The starting design is a nanobody that sits against its target, uracil-DNA glycosylase, using all three CDR loops and part of its framework.

Starting design: QVQLVESGGGLVQPGGSLRLSCAASGFTLDFDGGIWMGWFRQAPGQGLEAVAAIIDDGGSTYYADSVKGRFTISRDNSKNTLYLQMNSLRAEDTAVYYCAAFILDLDDDYMYRHYWGQGTLVTVSS

Target: MTTCKWFAVCPMRRYYEQGKLDQKWIENYCKGDNQNCQRYQMEENGEPHPDYMLPDGSLDESLKKNI

In silico complex, binder last:
């Protein structure tokens, strides 16, 4: 398994290292099935996406900064 | 508007060195504000590969395993410029090198936008 080429600059890595994201997301997508990651697919298509969108495409608004 | 302009590429012999520069405009190098910057490369007929990045508020760096110990990423905030020092170059380092910035847009629902330079060619050949 290869690590996603976007991993170092991806918000999912940052949220995981801050303790805000379950490690299963990293294991299953970022270090696993990169091709099925919605963030990866949107990066490859040049489509902007919010930093709180999970690899399955769902939105976890609890990741947004408390406003 | 955001612009990234690379320079410093060229032809170099194996074992040689080059320093790439990426002059940024339209934003400041403030990694504490949701900005990450780095270098990517693409060899002929290959996919894009992450080479090095400054991450996590500027306190941490990333290097691909293939360049660890040979390449050093750095920045000069007074010149708004990112650098990649490439030492001990090998033929397999031949690629177009791109500077990229990844910026969080708080005014547009936290959209995570990426910006790219035009690329600078590095050729390592005897």
């Amino acid at each position: 398994m290869t690590t996603c080429k976007w991993f170092a600059v991806c918000p999912m890595r940052r949220y995981y290292e801050q303790g805000k994201l379950d490690q299963k997301w990293i294991e299953n997508y970022c270090k696993g099935d990169n091709q099925n990651c919605q963030r990866y697919q949107m990066e490859e298509n040049g489509e902007p996406h919010p930093d709180y969108m999970l690899p399955d495409g769902s939105l976890d608004e609890s990741l947004k900064k408390n406003i | 508007q955001v612009q990234l302009v690379e320079s410093g590429g060229g032809l170099v012999q194996p074992g040689g060195s080059l320093r790439l520069s990426c002059a940024a405009s339209g934003f400041t190098l403030d990694f504490d504000g949701g900005i990450w910057m780095g270098w990517f490369r693409q060899a002929p007929g290959q996919g894009l590969e992450a080479v090095a990045a400054i991450i996590d508020d500027g306190g941490s760096t990333y290097y691909a395993d293939s360049v660890k110990g040979r390449f050093t990423i750095s920045r000069d905030n007074s010149k708004n410029t990112l650098y990649l020092q490439m030492n001990s170059l090998r033929a397999e380092d031949t690629a177009v090198y791109y500077c990229a910035a990844f910026i969080l847009d708080l005014d547009d629902d936290y959209m995570y936008r990426h910006y790219w330079g035009q690329g600078t060619l590095v050729t390592v050949s005897s």

Nothing here is measured: structures and outcomes alike are computed. Numbering runs sequentially along each chain rather than by an antibody scheme, and residues belong to the binder unless marked as the target's.

Framework residues Phe40, Leu48 and Trp116 gather around the target's Trp6, joined by Phe102 of CDR3. Trp36 of CDR1 lies against target Val9 and Arg14, and Tyr62 of CDR2 against target Ala8. The CDR3 stretch from Asp109 to Tyr112 follows the target loop from Pro48 to Tyr52.

True or false: glutamate in place of Asp56, with aspartate in place of both Tyr110 and Tyr112, strengthens predicted binding. False; it weakens, and the starting design remains the current lead. Asp56 only grazes target Arg14, but Tyr110 rests against target Tyr52, Lys64 and Ile67, while Tyr112 covers target Pro11 and hydrogen-bonds to the backbone of target Val9. The candidate cannot be placed reliably, and the loss cannot be assigned to one substitution.

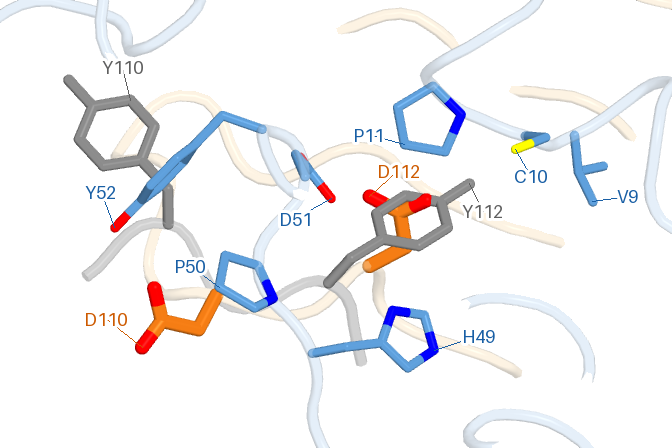
Aspartate in place of Tyr110 and Tyr112, with old side chains gray, new ones orange, and target residues including Pro11, His49 and Tyr52 blue. Only one of the repeated predictions is pictured each time, with dashes for its possible hydrogen bonds; the discussion ignores those that don't recur across predictions.

Could you please tell me whether tyrosine in place of both Gly33 and Trp36, with valine in place of Met111, loses or gains affinity? It gains predicted affinity, and this candidate becomes the current lead. In CDR1, Tyr33 reaches target Lys65 where glycine has no lasting contact, and Tyr36 keeps the tryptophan's partners while adding target Cys10. Val111 holds target Pro48 and His49 but releases Pro50.

CDR2 also engages: Ala53 meets target Ala8, Asp56 forms a salt bridge with target Arg14, and Ser60 hydrogen-bonds to target Arg13. These gains may outweigh the losses, which include the bond from Tyr112 to target Val9.

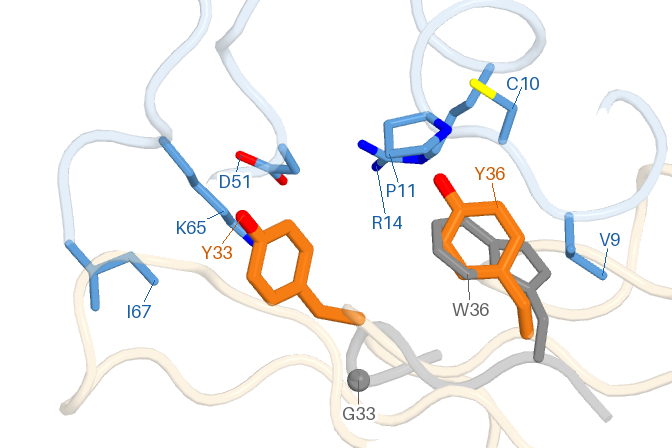
Tyrosine in place of Trp36 and Gly33, shown with target Val9, Cys10, Arg14 and Lys65.

Would glutamate in place of Thr61, phenylalanine in place of Tyr62 and methionine in place of Asp109 be a step backward? Yes, modelled binding worsens. Phe62 still lies against target Phe7 and Ala8, and position 61 gives up only a faint touch on target Arg13. Met109, however, loses the aspartate's hydrogen bond to target Tyr52 and most of its packing, a plausible source of the decline.

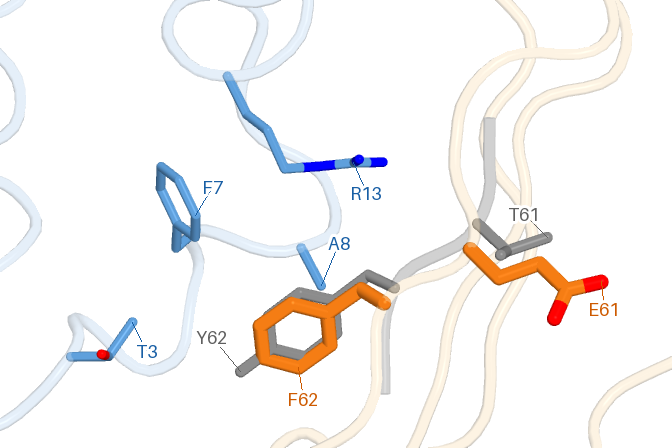
Phenylalanine in place of Tyr62 and glutamate in place of Thr61, with target Phe7, Ala8 and Arg13.

Can you tell whether asparagine in place of Asp56, aspartate in place of Ser60 and lysine in place of Asp109 damage the interface? Yes, binding is predicted to suffer greatly. In the current lead, Asp56 pairs with target Arg14, Ser60 hydrogen-bonds to target Arg13 and Glu17, and Asp109 to target Tyr52. Changing the charge at all three sites may upset these polar contacts, though no dependable structure shows how.

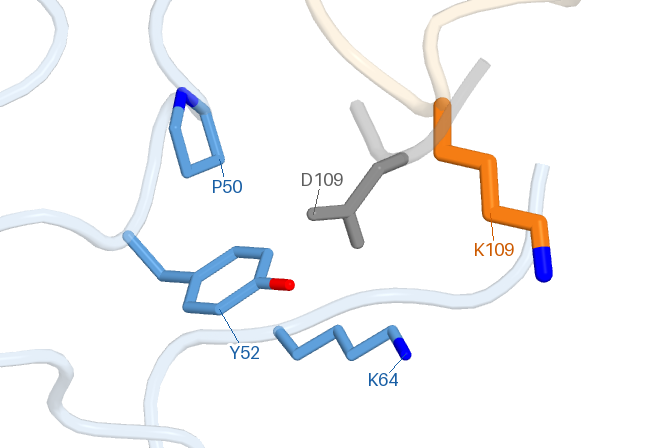
Lysine in place of Asp109, with target Pro50, Tyr52 and Lys64.

Would one anticipate weaker binding with valine in place of Tyr62? Yes, weaker binding is anticipated. This CDR2 ring lies against target Phe7 and Ala8, and without it the model finds no convincing arrangement. As the substitution comes alone, it suggests that a short, branched side chain cannot cover this nonpolar patch as a ring does.

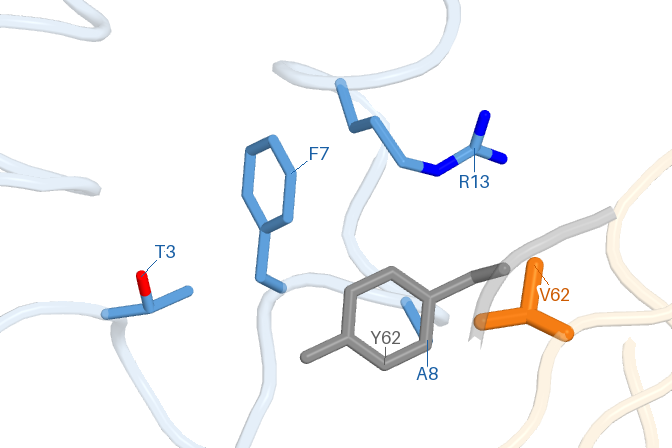
Valine in place of Tyr62, with target Phe7 and Ala8.

True or false: glutamate in place of Tyr33, tryptophan in place of Tyr62 and isoleucine in place of Phe102 strengthen binding. False; predicted binding gets weaker. The original rings meet target Lys65, target Phe7 and Ala8, and target Trp6 and Val9, respectively. Tryptophan may be too bulky and isoleucine may lack the needed flat face, but the candidate's placement is too uncertain to say.

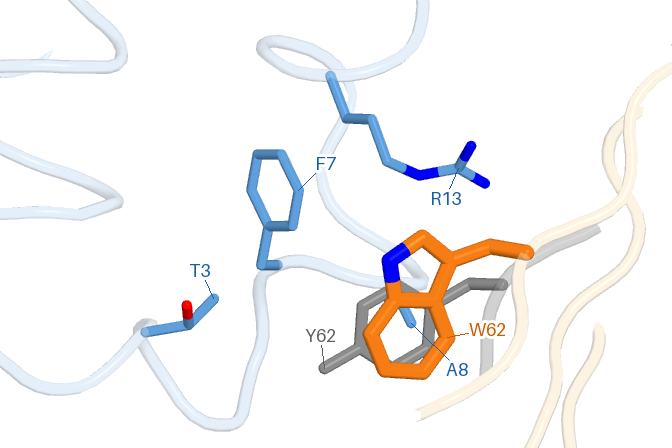
Tryptophan in place of Tyr62, with target Thr3, Phe7, Ala8 and Arg13.

Is affinity lost or gained with threonine in place of Tyr110, leucine in place of Val111 and asparagine in place of His114? A great deal of predicted affinity is lost. In the current lead, Tyr110 nestles against target Asp51, Tyr52 and Lys64, Val111 meets target Pro48 and His49, and His114 hydrogen-bonds to target Glu43. The new contacts are unresolved, but altering all three plausibly loosens much of CDR3's hold.

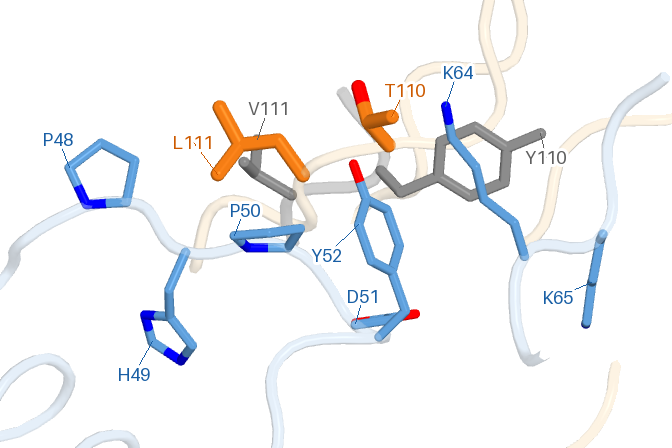
Threonine in place of Tyr110 and leucine in place of Val111, with target Pro48 through Tyr52 and Lys64.

Would serine in place of Asp56, tyrosine in place of Phe102 and alanine in place of Val111 set this binder back? Yes, computed binding worsens. Ser56 loses the salt bridge to target Arg14, Tyr102 keeps target Val9 but trades Trp6 for Glu43, and Ala111 only skims target Pro48 and His49. Gains elsewhere, including Asp57 taking over the salt bridge, apparently fail to make up for the thinner packing.

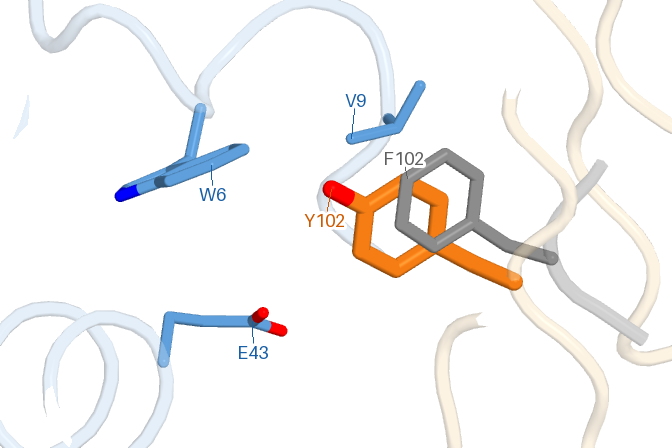
Tyrosine in place of Phe102, with target Trp6, Val9 and Glu43.

Do arginine in place of Tyr36, phenylalanine in place of Leu104 and lysine in place of Asp109 damage the interface? Yes, binding is expected to suffer. Tyr36 lies on target Val9, Cys10 and Arg14, Leu104 touches target Asp51, and Asp109 bonds to target Tyr52. An arginine beside target Arg14 could be repelled, although without a trustworthy model of the complex this remains conjecture.

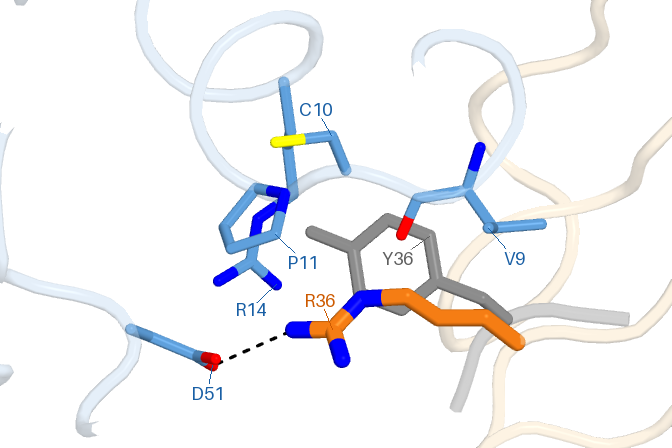
Arginine in place of Tyr36, with target Val9, Cys10 and Arg14.

Would one expect the candidate with aspartate in place of Tyr112 to bind less well than the current lead? No; better binding is expected, and it becomes the current lead. The tyrosine rests on target Pro11 and Asp51, whereas the aspartate merely brushes target Pro48, so local contacts do not explain the gain.

The binder shifts, which may matter more. Asp32 and Ser60 gain backbone hydrogen bonds with target Lys65 and Arg13, respectively, and Asp57 replaces Asp56 as the partner of target Arg14, while Tyr33 and Tyr36 lose some packing. The same substitution appears in the first candidate, a reminder that a losing combination does not condemn each member.

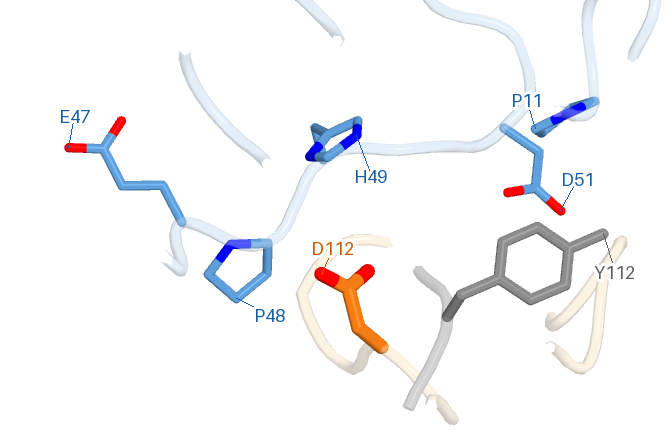
Aspartate in place of Tyr112, with target Pro11, Pro48 and Asp51.

True or false: phenylalanine in place of Ala53, lysine in place of Ser60 and glutamate in place of Asp105 strengthen binding. False; predicted binding is far weaker. Ala53 fits against target Ala8, Ser60 bonds to target Arg13 and Glu17, and Asp105 of CDR3 contacts target Asp51 and Lys65. No reliable binding geometry emerges, perhaps because larger side chains crowd the places where CDR2 approaches closely.

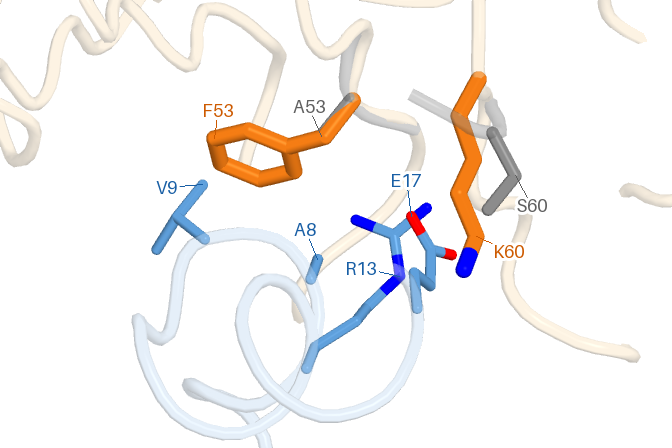
Lysine in place of Ser60 and phenylalanine in place of Ala53, overlaid on the current lead's pose, with target Ala8, Arg13 and Glu17.

Could you tell me whether aspartate in place of both Gly59 and Ser60, with glutamate in place of Asp105, loses or gains affinity? It loses heavily in predicted affinity. Gly59 skims target Glu17 and Ser60 bonds to it, so two new carboxylates could be repelled there. Glu105 also keeps a negative charge at a position close to target Asp51. The model leaves the actual new contacts undetermined.

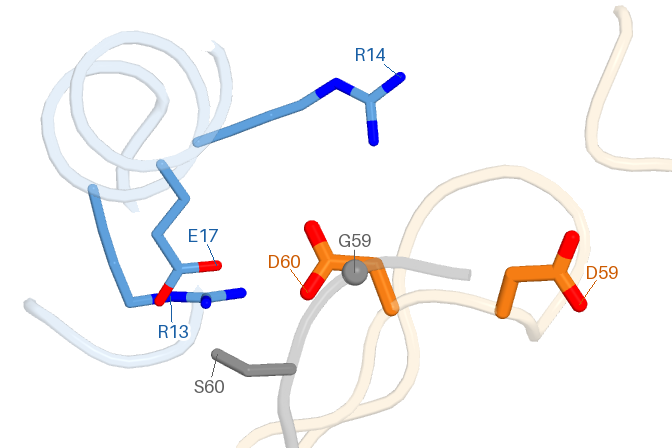
Aspartate in place of Ser60 and Gly59, with target Arg13, Arg14 and Glu17.

Would glycine in place of Tyr36, glutamate in place of Asp105 and tyrosine in place of Asp112 be a step backward? Yes, modelled binding worsens sharply. Glycine removes the ring that covers target Val9, Arg13 and Arg14, glutamate might disturb the backbone hydrogen bond between Asp105 and target Asp51, and tyrosine reverses a favorable substitution near target Pro48. Any of these could contribute, and the candidate has no settled placement.

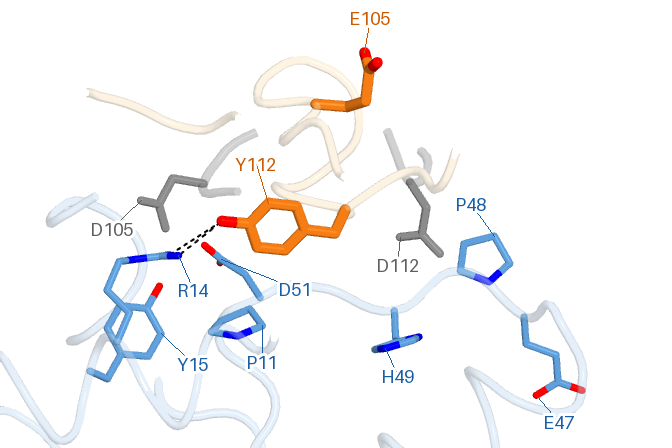
Tyrosine in place of Asp112 and glutamate in place of Asp105, with target Pro11, Pro48 and Asp51.

Can you say whether serine in place of Asp32, glutamate in place of Tyr62 and tyrosine in place of Phe102 harm the interface? Yes, binding is predicted to suffer badly. Asp32 has a backbone hydrogen bond with target Lys65, while the two rings cover the target's Trp6 through Val9. Bringing a charge and a hydroxyl to that nonpolar stretch is probably costly, though the resulting complex is too uncertain to inspect.

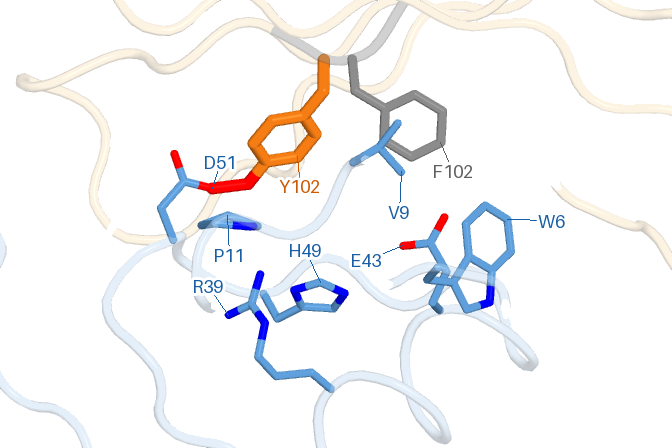
Tyrosine in place of Phe102, with target Trp6, Val9, Arg39 and Glu43.

Would one anticipate poorer binding with glycine in place of Tyr33, arginine in place of Asp112 and lysine in place of Arg113? No; much better binding is anticipated, and this candidate becomes the current lead. Where Asp112 hardly reaches target Pro48, Arg112 lies against target Asp51 and forms a salt bridge with it. Position 33 makes only glancing contacts before and after, and position 113 has no lasting partner.

The binder shifts again: Tyr36 gains target Pro11, Tyr110 pairs backbones with target Asp51, and Asp56 takes target Arg14 back from Asp57. The new salt bridge at position 112 is an attractive explanation, but its effect is not separated from the other substitutions.

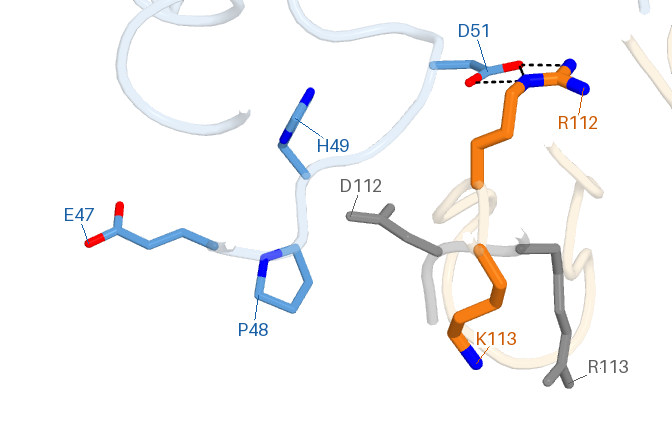
Arginine in place of Asp112 and lysine in place of Arg113, with target Glu47, Pro48, His49 and Asp51.

True or false: alanine in place of Thr61, serine in place of Tyr62 and asparagine in place of Arg112 strengthen binding. False; computed binding falls steeply. Position 61 has little contact to lose, but Ser62 leaves target Phe7 and scarcely reaches Ala8. Asn112 offers target Asp51 a hydrogen bond instead of a salt bridge, and Asp56 loses its bridge to target Arg14. Reduced packing and charge pairing probably both count.

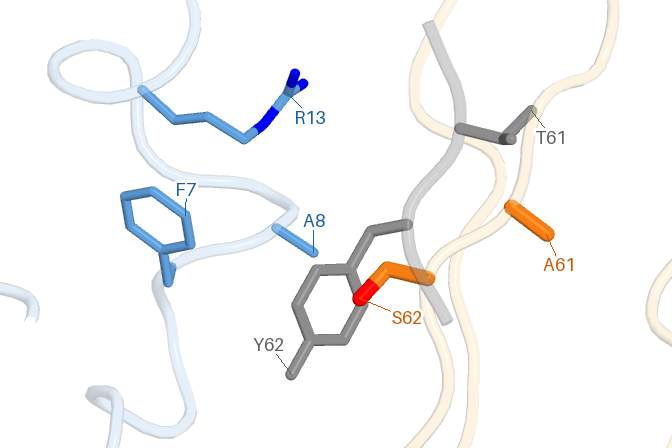
Serine in place of Tyr62 and alanine in place of Thr61, with target Phe7, Ala8 and Arg13.

Does the binder lose or gain affinity with tryptophan in place of Phe31, histidine in place of Leu106 and arginine in place of Tyr110? It is predicted to lose a great deal. Trp31 gives up a light touch on target Arg14, and His106 loses target Ile67. Arg110 keeps the backbone bond to target Asp51 and contact with Lys64, but leaves target Tyr52 and Ile67. This suggests that the backbone bond needs the surrounding side-chain packing, although the lost salt bridge from Asp56 to target Arg14, now made by Asp57, shows that changes spread further.

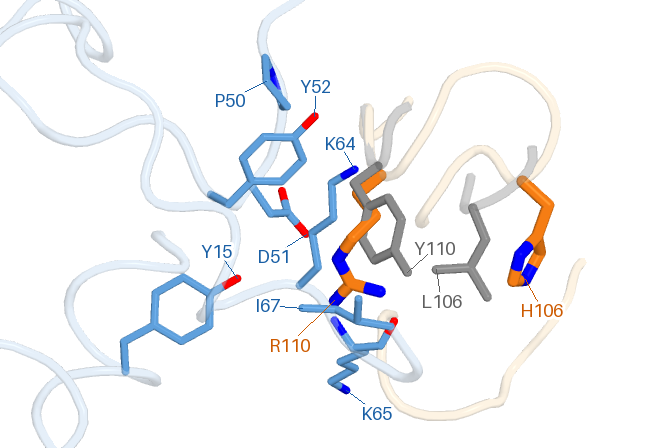
Arginine in place of Tyr110 and histidine in place of Leu106, with target Asp51, Tyr52, Lys64 and Ile67.

The best design overall carries tyrosine in place of Trp36, valine in place of Met111, arginine in place of Tyr112 and lysine in place of Arg113, with position 33 back to glycine. Its predicted binding is far better than the starting design's, and its interface is modelled with confidence.

Final design: QVQLVESGGGLVQPGGSLRLSCAASGFTLDFDGGIYMGWFRQAPGQGLEAVAAIIDDGGSTYYADSVKGRFTISRDNSKNTLYLQMNSLRAEDTAVYYCAAFILDLDDDYVRKHYWGQGTLVTVSS

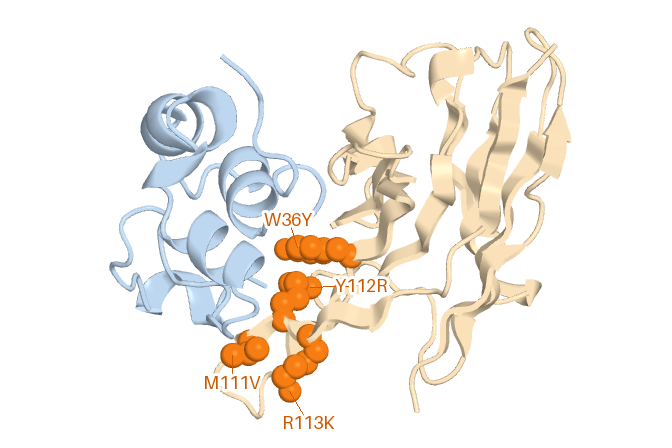
The whole final complex, with the target pale blue, the binder pale orange, and side chains that differ from the start as orange spheres.

The predictions favor a binder that covers the target's nonpolar Trp6 to Val9 stretch with aromatic rings: Tyr36, Phe40, Tyr62, Phe102 and Trp116. In CDR2 they favor small Ala53 against target Ala8, neutral Ser60 bonding to the target's helical Arg13 and Glu17, and an aspartate paired with target Arg14. In CDR3 they favor Val111 on target Pro48, Asp109 and Tyr110 at target Tyr52, Leu104 and Leu106 on target Ile67, and His114 bonding to target Glu43. Arginine facing target Asp51 occupies position 112 in the best design, though aspartate also improves on tyrosine there, so charge alone does not explain that site.

The predictions disfavor shrinking Tyr62 and, on evidence from combined substitutions only, removing the rings at 36, 102 or 110, adding a hydroxyl to Phe102, putting a charge at 60, or replacing Asp109.